# A nanobody at a mixed polar and aromatic site on an FCP1 homology domain

A site that mixes aromatic rings, charged side chains and exposed backbone poses a chemical problem: a binder must cover the nonpolar surface without leaving buried polar groups unpaired. The target here, an FCP1 homology domain-containing protein from Flavobacteriaceae, presents such a site, built mostly from loops.

Target sequence: MLILLDIDGVMVPAASWKRPEFENDGFPRFSRRAVFSLQKIISETGADILLTTSHKSSYSISEWKKIFSARGFQNLNIKRLNKNINNLNRREEIMKWVNKGNENSFVIIDDDKTLNNLPYNIKSKLVQPSATVGLNDELADSAIKILKSSERIAS

Starting nanobody (VHH): QVQLQESGGGLVQPGGSLRLSCAASGSTFGIINTGWYRQDPGKGRELVALIAPRGYTDYAGSVKGRFTISRDNAKNTVYLEMSSLKPEDTAVYYCNAQVRRSDGRLEDFWGQGTQVTVSS

Predicted starting complex, target first:
């Protein structure tokens, strides 16, 4: 099970007129609601993280693990999308990953509006927060449902 | 202490482009982010974009996809590339650096501002 996870507008809600609060490691604080929500998804599904954020290539996997650990996520298996050298939009990046035939059980948690144009069979795996609110408990329940229904094996 | 000098403002037609520059001089030690804010007369300063030394970036929703913040570490300069400019982008643009002091407290340093006017 994989969570295709964005950070801006998901873990770090956009706030009109002000910058985010930064933690001592120089990365923004995650909202408490988003932390609790993501912890719930991981706890109930055991899903690993695949980072889709525009920041994905600015930090090593080791640095990402430290960033998440400092924010209440111990021992995560963290991967990331390839560097976006061709200036693809988010929909194009996700479809490129999907077209490689990687995982059968995944959820996309991302606020990006280009995802409104995903094909229906992929869009059904989308949990799209409002960028100003971020990930919440209701959206966490949707993500868990998507992950668990994708894992079902026909008898 | 850090000193910030902005340049690149001016008058541009709607749909046009501008590049703002913010050159940092003096002590740049302890900078945790550098960014651009804008202010209309009678209003408070609003975040436009920021960048942290390790590559974190953030944008106001109204400029996302049109503005790009970048950094040249060799020049201690942060740029704001502004494209598809609209009349509502008209403002005084200020460079800011947020600095962590040795005692852990945060302090803001501001440039003098540069006027951007988008008018037909």
């Amino acid at each position: 099970m994989l969570i295709l996870l964005d950070i801006d507008g998901v873990m770090v809600p956009a706030a009109s007129w002000k910058r985010p609060e930064f933690e001592n490691d120089g990365f923004p604080r995650f909202s408490r609601r988003a932390v609790f929500s993501l912890q719930k998804i991981i706890s109930e599904t055991g899903a690993d993280i695949l980072l889709t954020t525009s920041h994905k290539s600015s930090y090593s996997i080791s640095e990402w693990k430290k960033i998440f650990s400092a924010r209440g996520f111990q021992n995560l298996n963290i991967k990331r999308l390839n560097k976006n050298i061709n200036n693809l939009n988010r929909r194009e990046e996700i479809m490129k990953w999907v077209n490689k035939g990687n995982e059968n059980s995944f959820v996309i948690i991302d606020d990006d509006k280009t995802l409104n144009n995903l094909p229906y069979n992929i869009k059904s795996k989308l949990v799209q927060p409002s960028a100003t609110v971020g990930l919440n408990d209701e959206l966490a329940d949707s993500a868990i449902k998507i992950l668990k229904s994708s894992e079902r094996i026909a008898s | 202490q850090v000193q910030l000098q902005e340049s690149g403002g001016g008058l541009v037609q709607p749909g046009g482009s501008l590049r703002l520059s913010c050159a940092a001089s003096g002590s740049t030690f302890g900078i945790i982010n550098t960014g651009w804010y804008r202010q209309d007369p009678g209003k408070g300063r609003e975040l436009v974009a920021l960048i942290a030394p390790r590559g974190y970036t953030d944008y106001a929703g109204s400029v996302k996809g049109r503005f790009t913040i970048s950094r040249d570490n060799a020049k201690n300069t942060v740029y704001l590339e502004m494209s598809s400019l609209k009349p509502e982008d008209t403002a005084v643009y200020y460079c800011n650096a947020q600095v962590r002091r040795s005692d852990g407290r945060l302090e803001d340093f501001w440039g003098q501002g540069t006027q951007v006017t988008v008018s037909s």

All structures are predictions, and every outcome is computed from their interfaces rather than measured. Each variant is compared with the incumbent, the best design so far. Numbering is sequential along each chain, not by an antibody scheme, and all swaps are in the binder.

## The CDR loops around the target's Phe22

The first variant combines N33V in CDR1 with A52S in CDR2 and ranks lower than the starting design. Beforehand, Asn33 rests against the target's Phe22, while Ala52 grazes that ring and the target's Gly26. The variant cannot be placed reliably on the target, so contacts do not explain the decline.

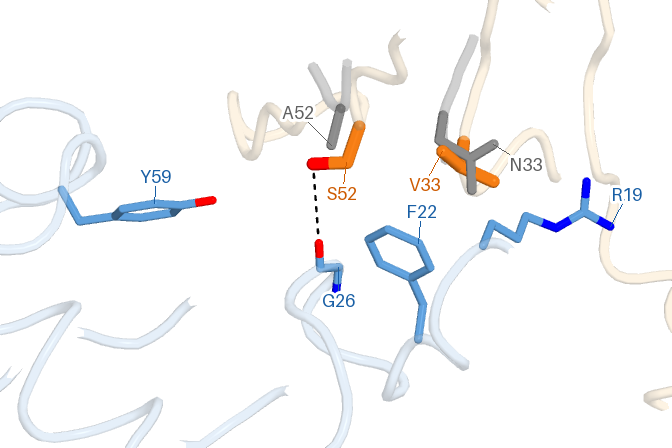
N33V and A52S beside the target's Arg19, Phe22, Gly26 and Tyr59, with old side chains in gray, new ones in orange and target residues in blue. These views use one predicted model apiece and draw its polar contacts as dashes; the discussion ignores those that don't recur across predictions.

With A52S and the CDR3 swap R100K, predicted affinity decreases. Arg100 hydrogen-bonds to the target's Asn24. Lysine keeps the charge but has a different donor geometry, and the modelled complex is too uncertain to show whether the bond survives. The starting design stays.

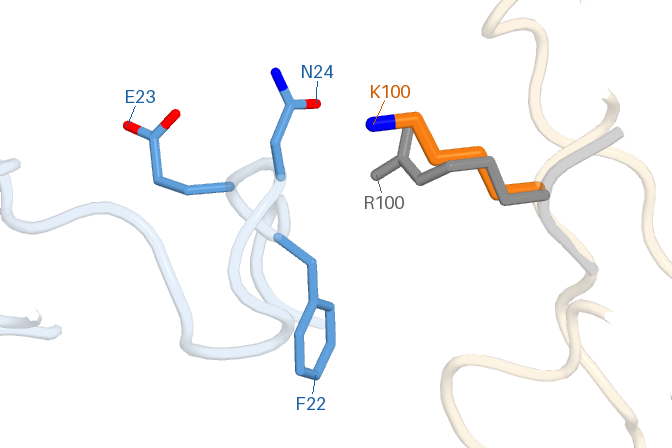
R100K, laid onto the earlier design's pose, near the target's Phe22, Glu23 and Asn24.

Pairing N33V with L106R in CDR3 gives a variant that ranks higher. Val33 lies against the target's Phe22, as asparagine does. Leu106 has no consistent partner, whereas Arg106 hydrogen-bonds to the target's Asn24 and the backbone of Phe22. Elsewhere, the binder's Leu50 gains contact with the target's Pro20, while the binder's Tyr37 and Gln98 lose hydrogen bonds to the target's Arg19.

A long donor reaching the loop and a nonpolar group beside the ring are both plausible benefits, though neither is isolated. Both swaps are carried forward.

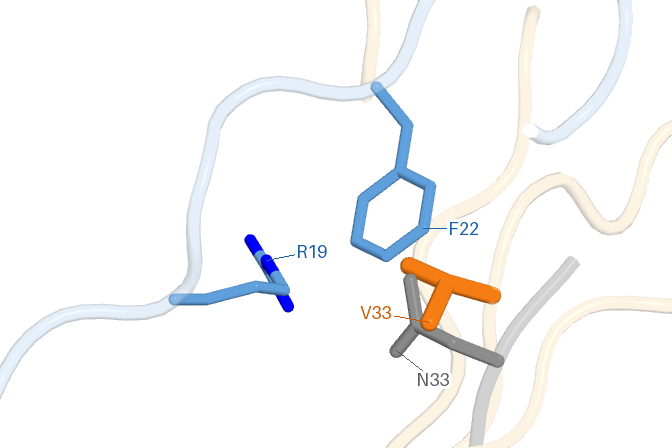
N33V beside the target's Arg19 and Phe22.

## CDR2 and the target's Arg19 and Pro20

Predicted affinity decreases sharply with L50M and T57I, both in CDR2. In the incumbent, Leu50 nestles against the target's Arg19, Pro20 and Phe22, and Thr57 only brushes the target's His55. No dependable binding geometry emerges for the variant. Flexible methionine may fit less snugly than branched leucine, but the loss of threonine's hydroxyl could also matter.

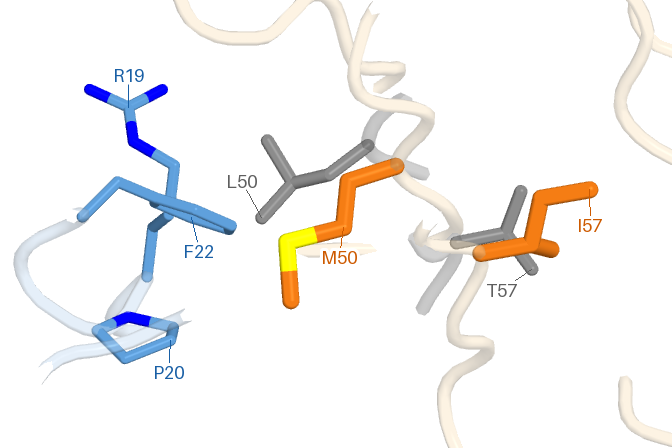
L50M and T57I with the target's Arg19, Pro20 and Phe22.

The next variant carries D58M in CDR2 along with R100K, and predicted affinity increases. Asp58 holds its negative charge close to the target's Asp8. Met58 removes that pairing and settles against the target's Pro20, which the binder's Leu50 no longer contacts. Lys100 keeps the hydrogen bond to the target's Asn24 but loses arginine's packing there.

Replacing repulsion with a nonpolar contact is the likeliest explanation, although the two swaps are not separated. This variant becomes the incumbent.

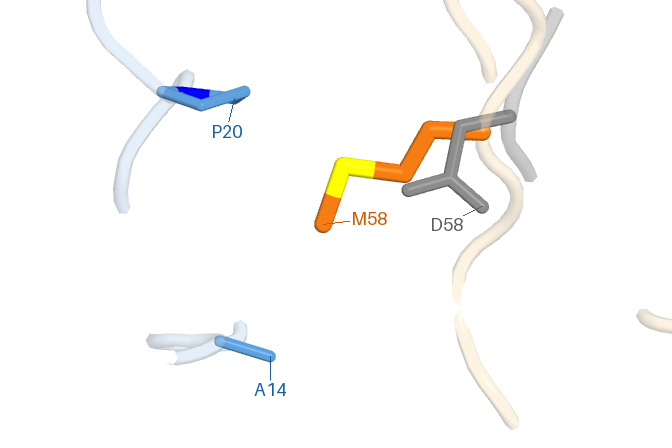
D58M beside the target's Ala14 and Pro20.

## CDR3 at the loop backbone and CDR2 among the rings

A52G with R106F ranks lower. Ala52 now sits against the target's Phe22, which glycine scarcely reaches. Phenylalanine cannot replace the hydrogen bond from Arg106 to the backbone of that residue, and it finds no lasting contact. The binder's Ile32 also leaves Phe22, and Lys100 loses its bond to the target's Asn24. The hold on this loop appears to loosen at both ring and backbone.

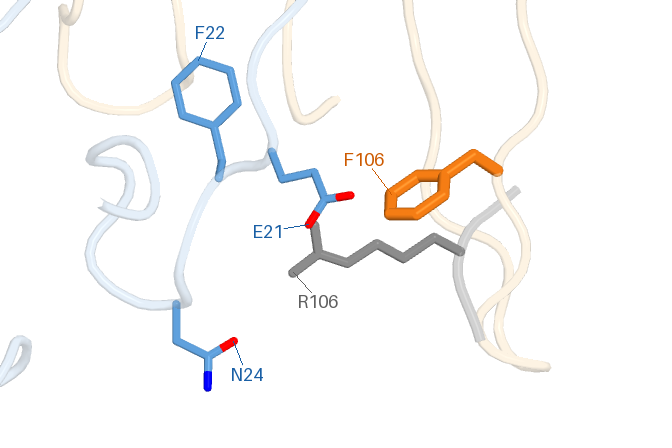
R106F near the target's Glu21, Phe22 and Asn24.

When Y56F in CDR2 accompanies R106T, predicted affinity decreases steeply. Tyr56 lies among the target's Phe22, Phe27, Pro28 and His55 and hydrogen-bonds to the target's Asp8. Phe56 keeps the surrounding rings but, lacking a hydroxyl, loses Asp8. The short Thr106 gives up the bond to the target's Phe22 backbone.

New contacts, from the binder's Met58 to the target's Ala14 and from its Gln98 to the target's Arg19, evidently do not compensate. Either lost hydrogen bond could be responsible.

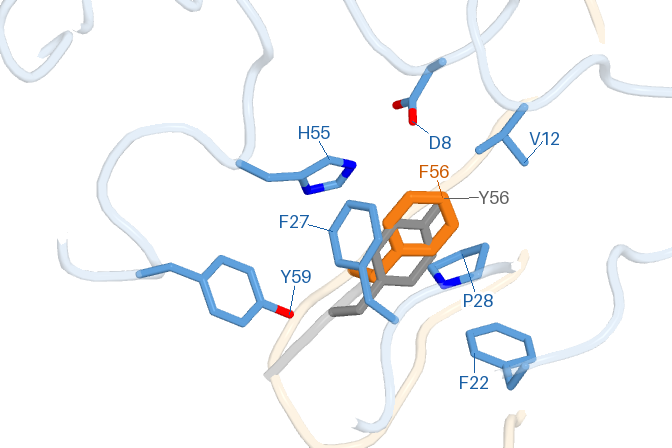
Y56F among the target's Asp8, Phe22, Phe27, Pro28 and His55.

The CDR2 pair L50T and R54M ranks far below the incumbent. Leu50 covers the target's Arg19 and Phe22, whereas Arg54 at this stage only skims the target's Asp25 and Tyr59. The variant's placement is unresolved. Threonine offers less nonpolar surface, and methionine removes a positive charge near acidic target residues, so both may contribute.

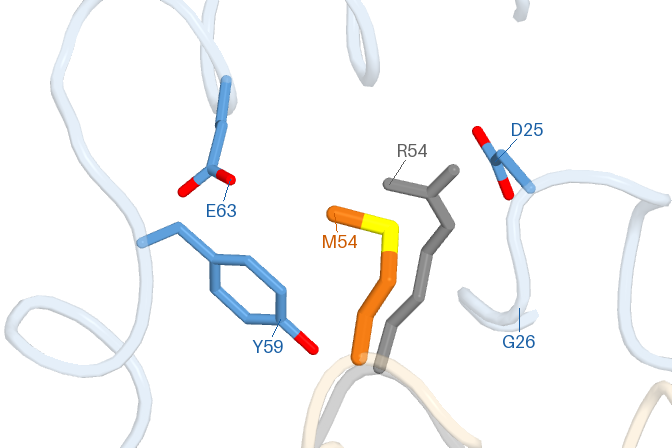
R54M near the target's Asp25, Gly26, Tyr59 and Glu63.

Combining I32P in CDR1 with Y56F brings a large decrease in predicted affinity. Pro32 gives up isoleucine's contact with the target's Phe22. Phe56 retains its neighbouring rings and gains a backbone hydrogen bond to the target's Tyr59, but again loses the target's Asp8. The binder's Leu50 and Arg106 also lose their contacts with Phe22, which suggests a disturbance extending beyond the swapped residues.

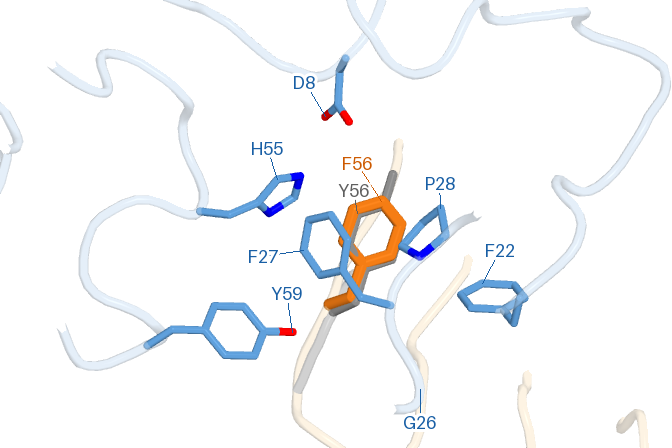
Y56F with the target's Asp8, Phe22, Phe27, His55 and Tyr59.

A variant bearing the adjacent swaps G55A and Y56R ranks much lower. Gly55 makes only glancing contact with the target's Tyr59, but Tyr56 fills the ring-lined space beside the target's Asp8. Arginine could in principle pair with that aspartate, yet no trustworthy complex is predicted. It may be a poor substitute for the aromatic ring, and alanine may strain the CDR2 turn.

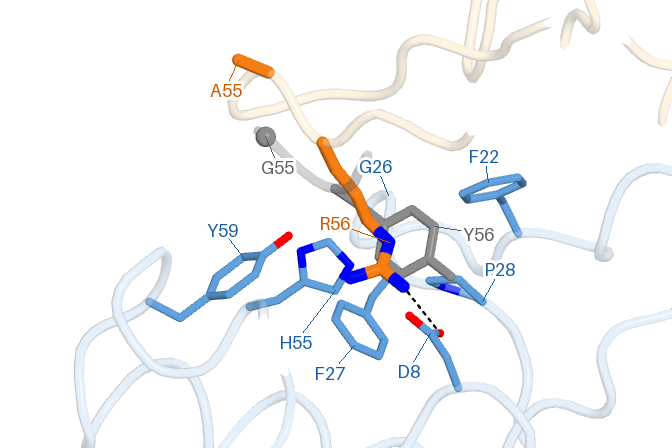
G55A and Y56R near the target's Asp8, Phe22, Phe27, His55 and Tyr59.

With T57G and R106F together, predicted affinity decreases greatly. Thr57 has only marginal contact with the target's His55, while Arg106 bonds to the target's Phe22 backbone. The new contacts cannot be read with confidence. Phenylalanine removes a side-chain donor, and glycine may make CDR2 too mobile next to the binder's Tyr56.

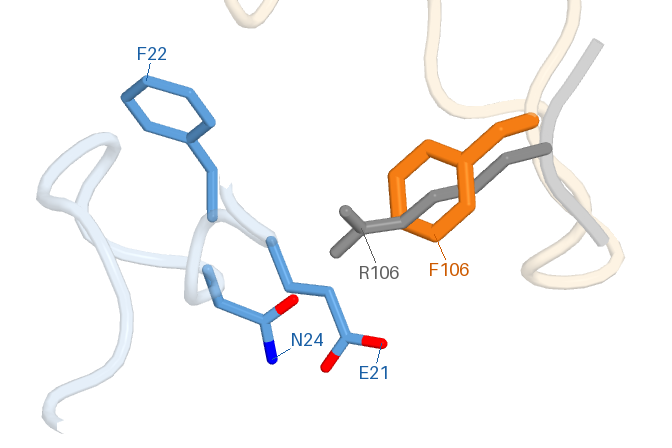
R106F beside the target's Glu21, Phe22 and Asn24.

## The CDR2 turn and its flanks

A52S with P53S, both in CDR2, ranks higher. Ser52 preserves alanine's contact with the target's Phe22 and adds a hydrogen bond to the backbone of the target's Gly26. Pro53 has no regular partner, and Ser53 just reaches Gly26. The binder's Arg54 now lies along the target's Gly26 and Phe27 and makes a backbone hydrogen bond to the target's Tyr59, although Lys100 loses its bond to the target's Asn24.

Removing proline may let the turn settle closer to the target. Since A52S also appears in two lower-ranking variants, any benefit from it seems to depend on context. Both serines join the incumbent.

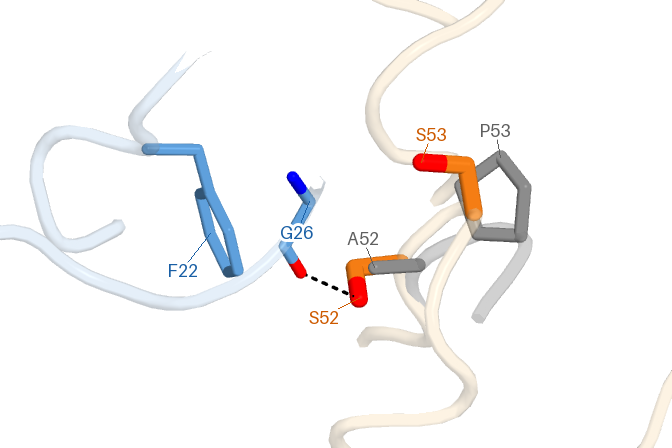
A52S and P53S beside the target's Phe22 and Gly26.

G55K and Y56S together rank far lower than this incumbent. Serine keeps a hydroxyl, but it is probably too short to reach the target's Asp8 or fill the space that Tyr56 occupies. Lysine adds bulk where Gly55 passes close to the target's Tyr59. These remain inferences, because the prediction settles on no clear arrangement.

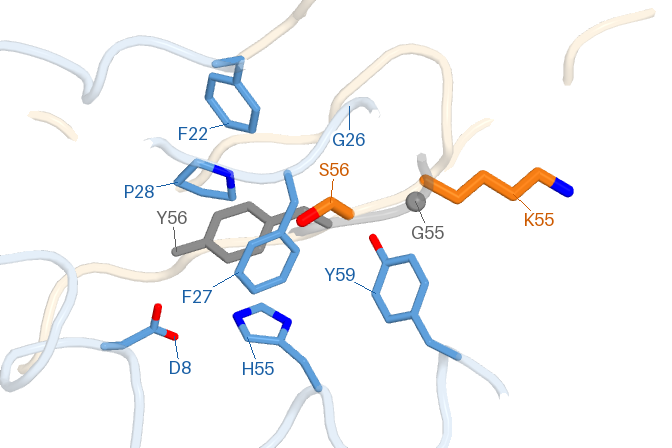
G55K and Y56S with the target's Asp8, Phe22, Phe27, His55 and Tyr59.

Y56F and R106T are tried again, now alongside the two serines, and predicted affinity decreases. Phe56 keeps its ring contacts and its backbone bond to the target's Tyr59 but loses the target's Asp8. Thr106 forfeits arginine's bonds to the target's Asn24 and Phe22 backbone.

The binder's Lys100 takes up a bond to that backbone, and its Ile32 gains contact with the target's Asn24 and Gly26. This may be why the penalty is smaller than before.

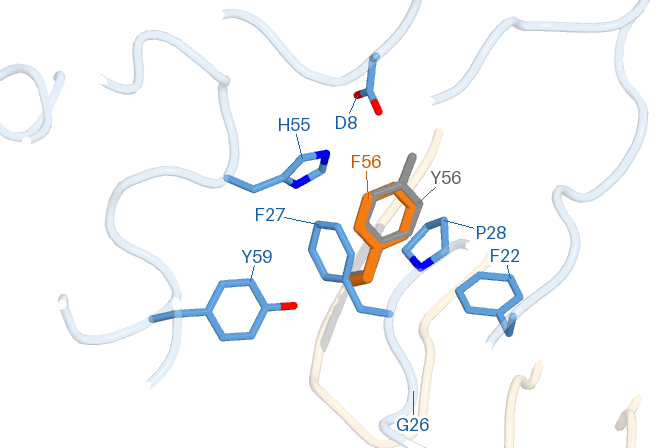
Y56F among the target's Asp8, Phe22, Phe27, Pro28, His55 and Tyr59.

The variant with L50E and Y59T in CDR2 ranks much lower. Leu50 lies against the target's Arg19 and Phe22, while the binder's own Tyr59 has no persistent contact with the target. Glutamate might seem a natural partner for Arg19, but no reliable complex supports that pairing. Burying a charge beside Phe22 may be costly, and losing the tyrosine could affect the nanobody's own structure.

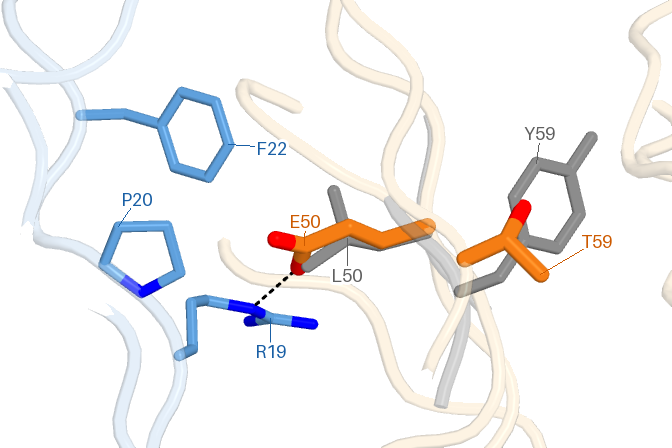
L50E and Y59T with the target's Arg19, Pro20 and Phe22.

## The interface as a whole

The best design overall carries N33V, A52S, P53S, D58M, R100K and L106R. It ranks far higher than the starting nanobody, and its interface is predicted with confidence.

Final sequence: QVQLQESGGGLVQPGGSLRLSCAASGSTFGIIVTGWYRQDPGKGRELVALISSRGYTMYAGSVKGRFTISRDNAKNTVYLEMSSLKPEDTAVYYCNAQVKRSDGRREDFWGQGTQVTVSS

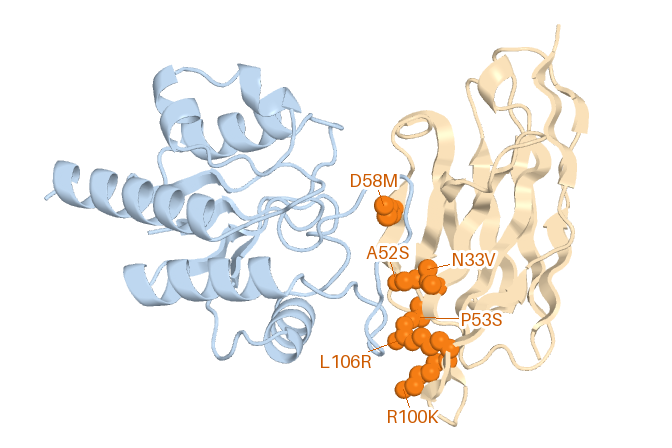
The whole final complex, with the target in pale blue, the binder in pale orange and side chains that differ from the start as orange spheres.

The predictions favor a binder that surrounds the target's Phe22 with nonpolar surface and pairs with the polar groups nearby. Tyr56 does both, placing its ring among the target's rings and its hydroxyl at the target's Asp8. The binder's Ile32, Val33 and Leu50 supply branched aliphatic cover, and uncharged Met58 meets the target's Pro20.

Around this core, they favor a small donor at binder position 52, paired with serine at 53, and a long donor such as arginine at 106, each donor reaching the target's backbone. The binder's Arg54 bonds to the backbone of the target's Asp25, while its Asn96 and Asp108, neither of them varied, hold the target's Arg19 by a hydrogen bond and a salt bridge.

The predictions disfavor acidic side chains at binder positions 50 and 58, and every variant that replaces Leu50, Tyr56 or Arg106 ranks lower. Because the swaps all come in pairs, these recurring patterns are firmer guidance than any single comparison.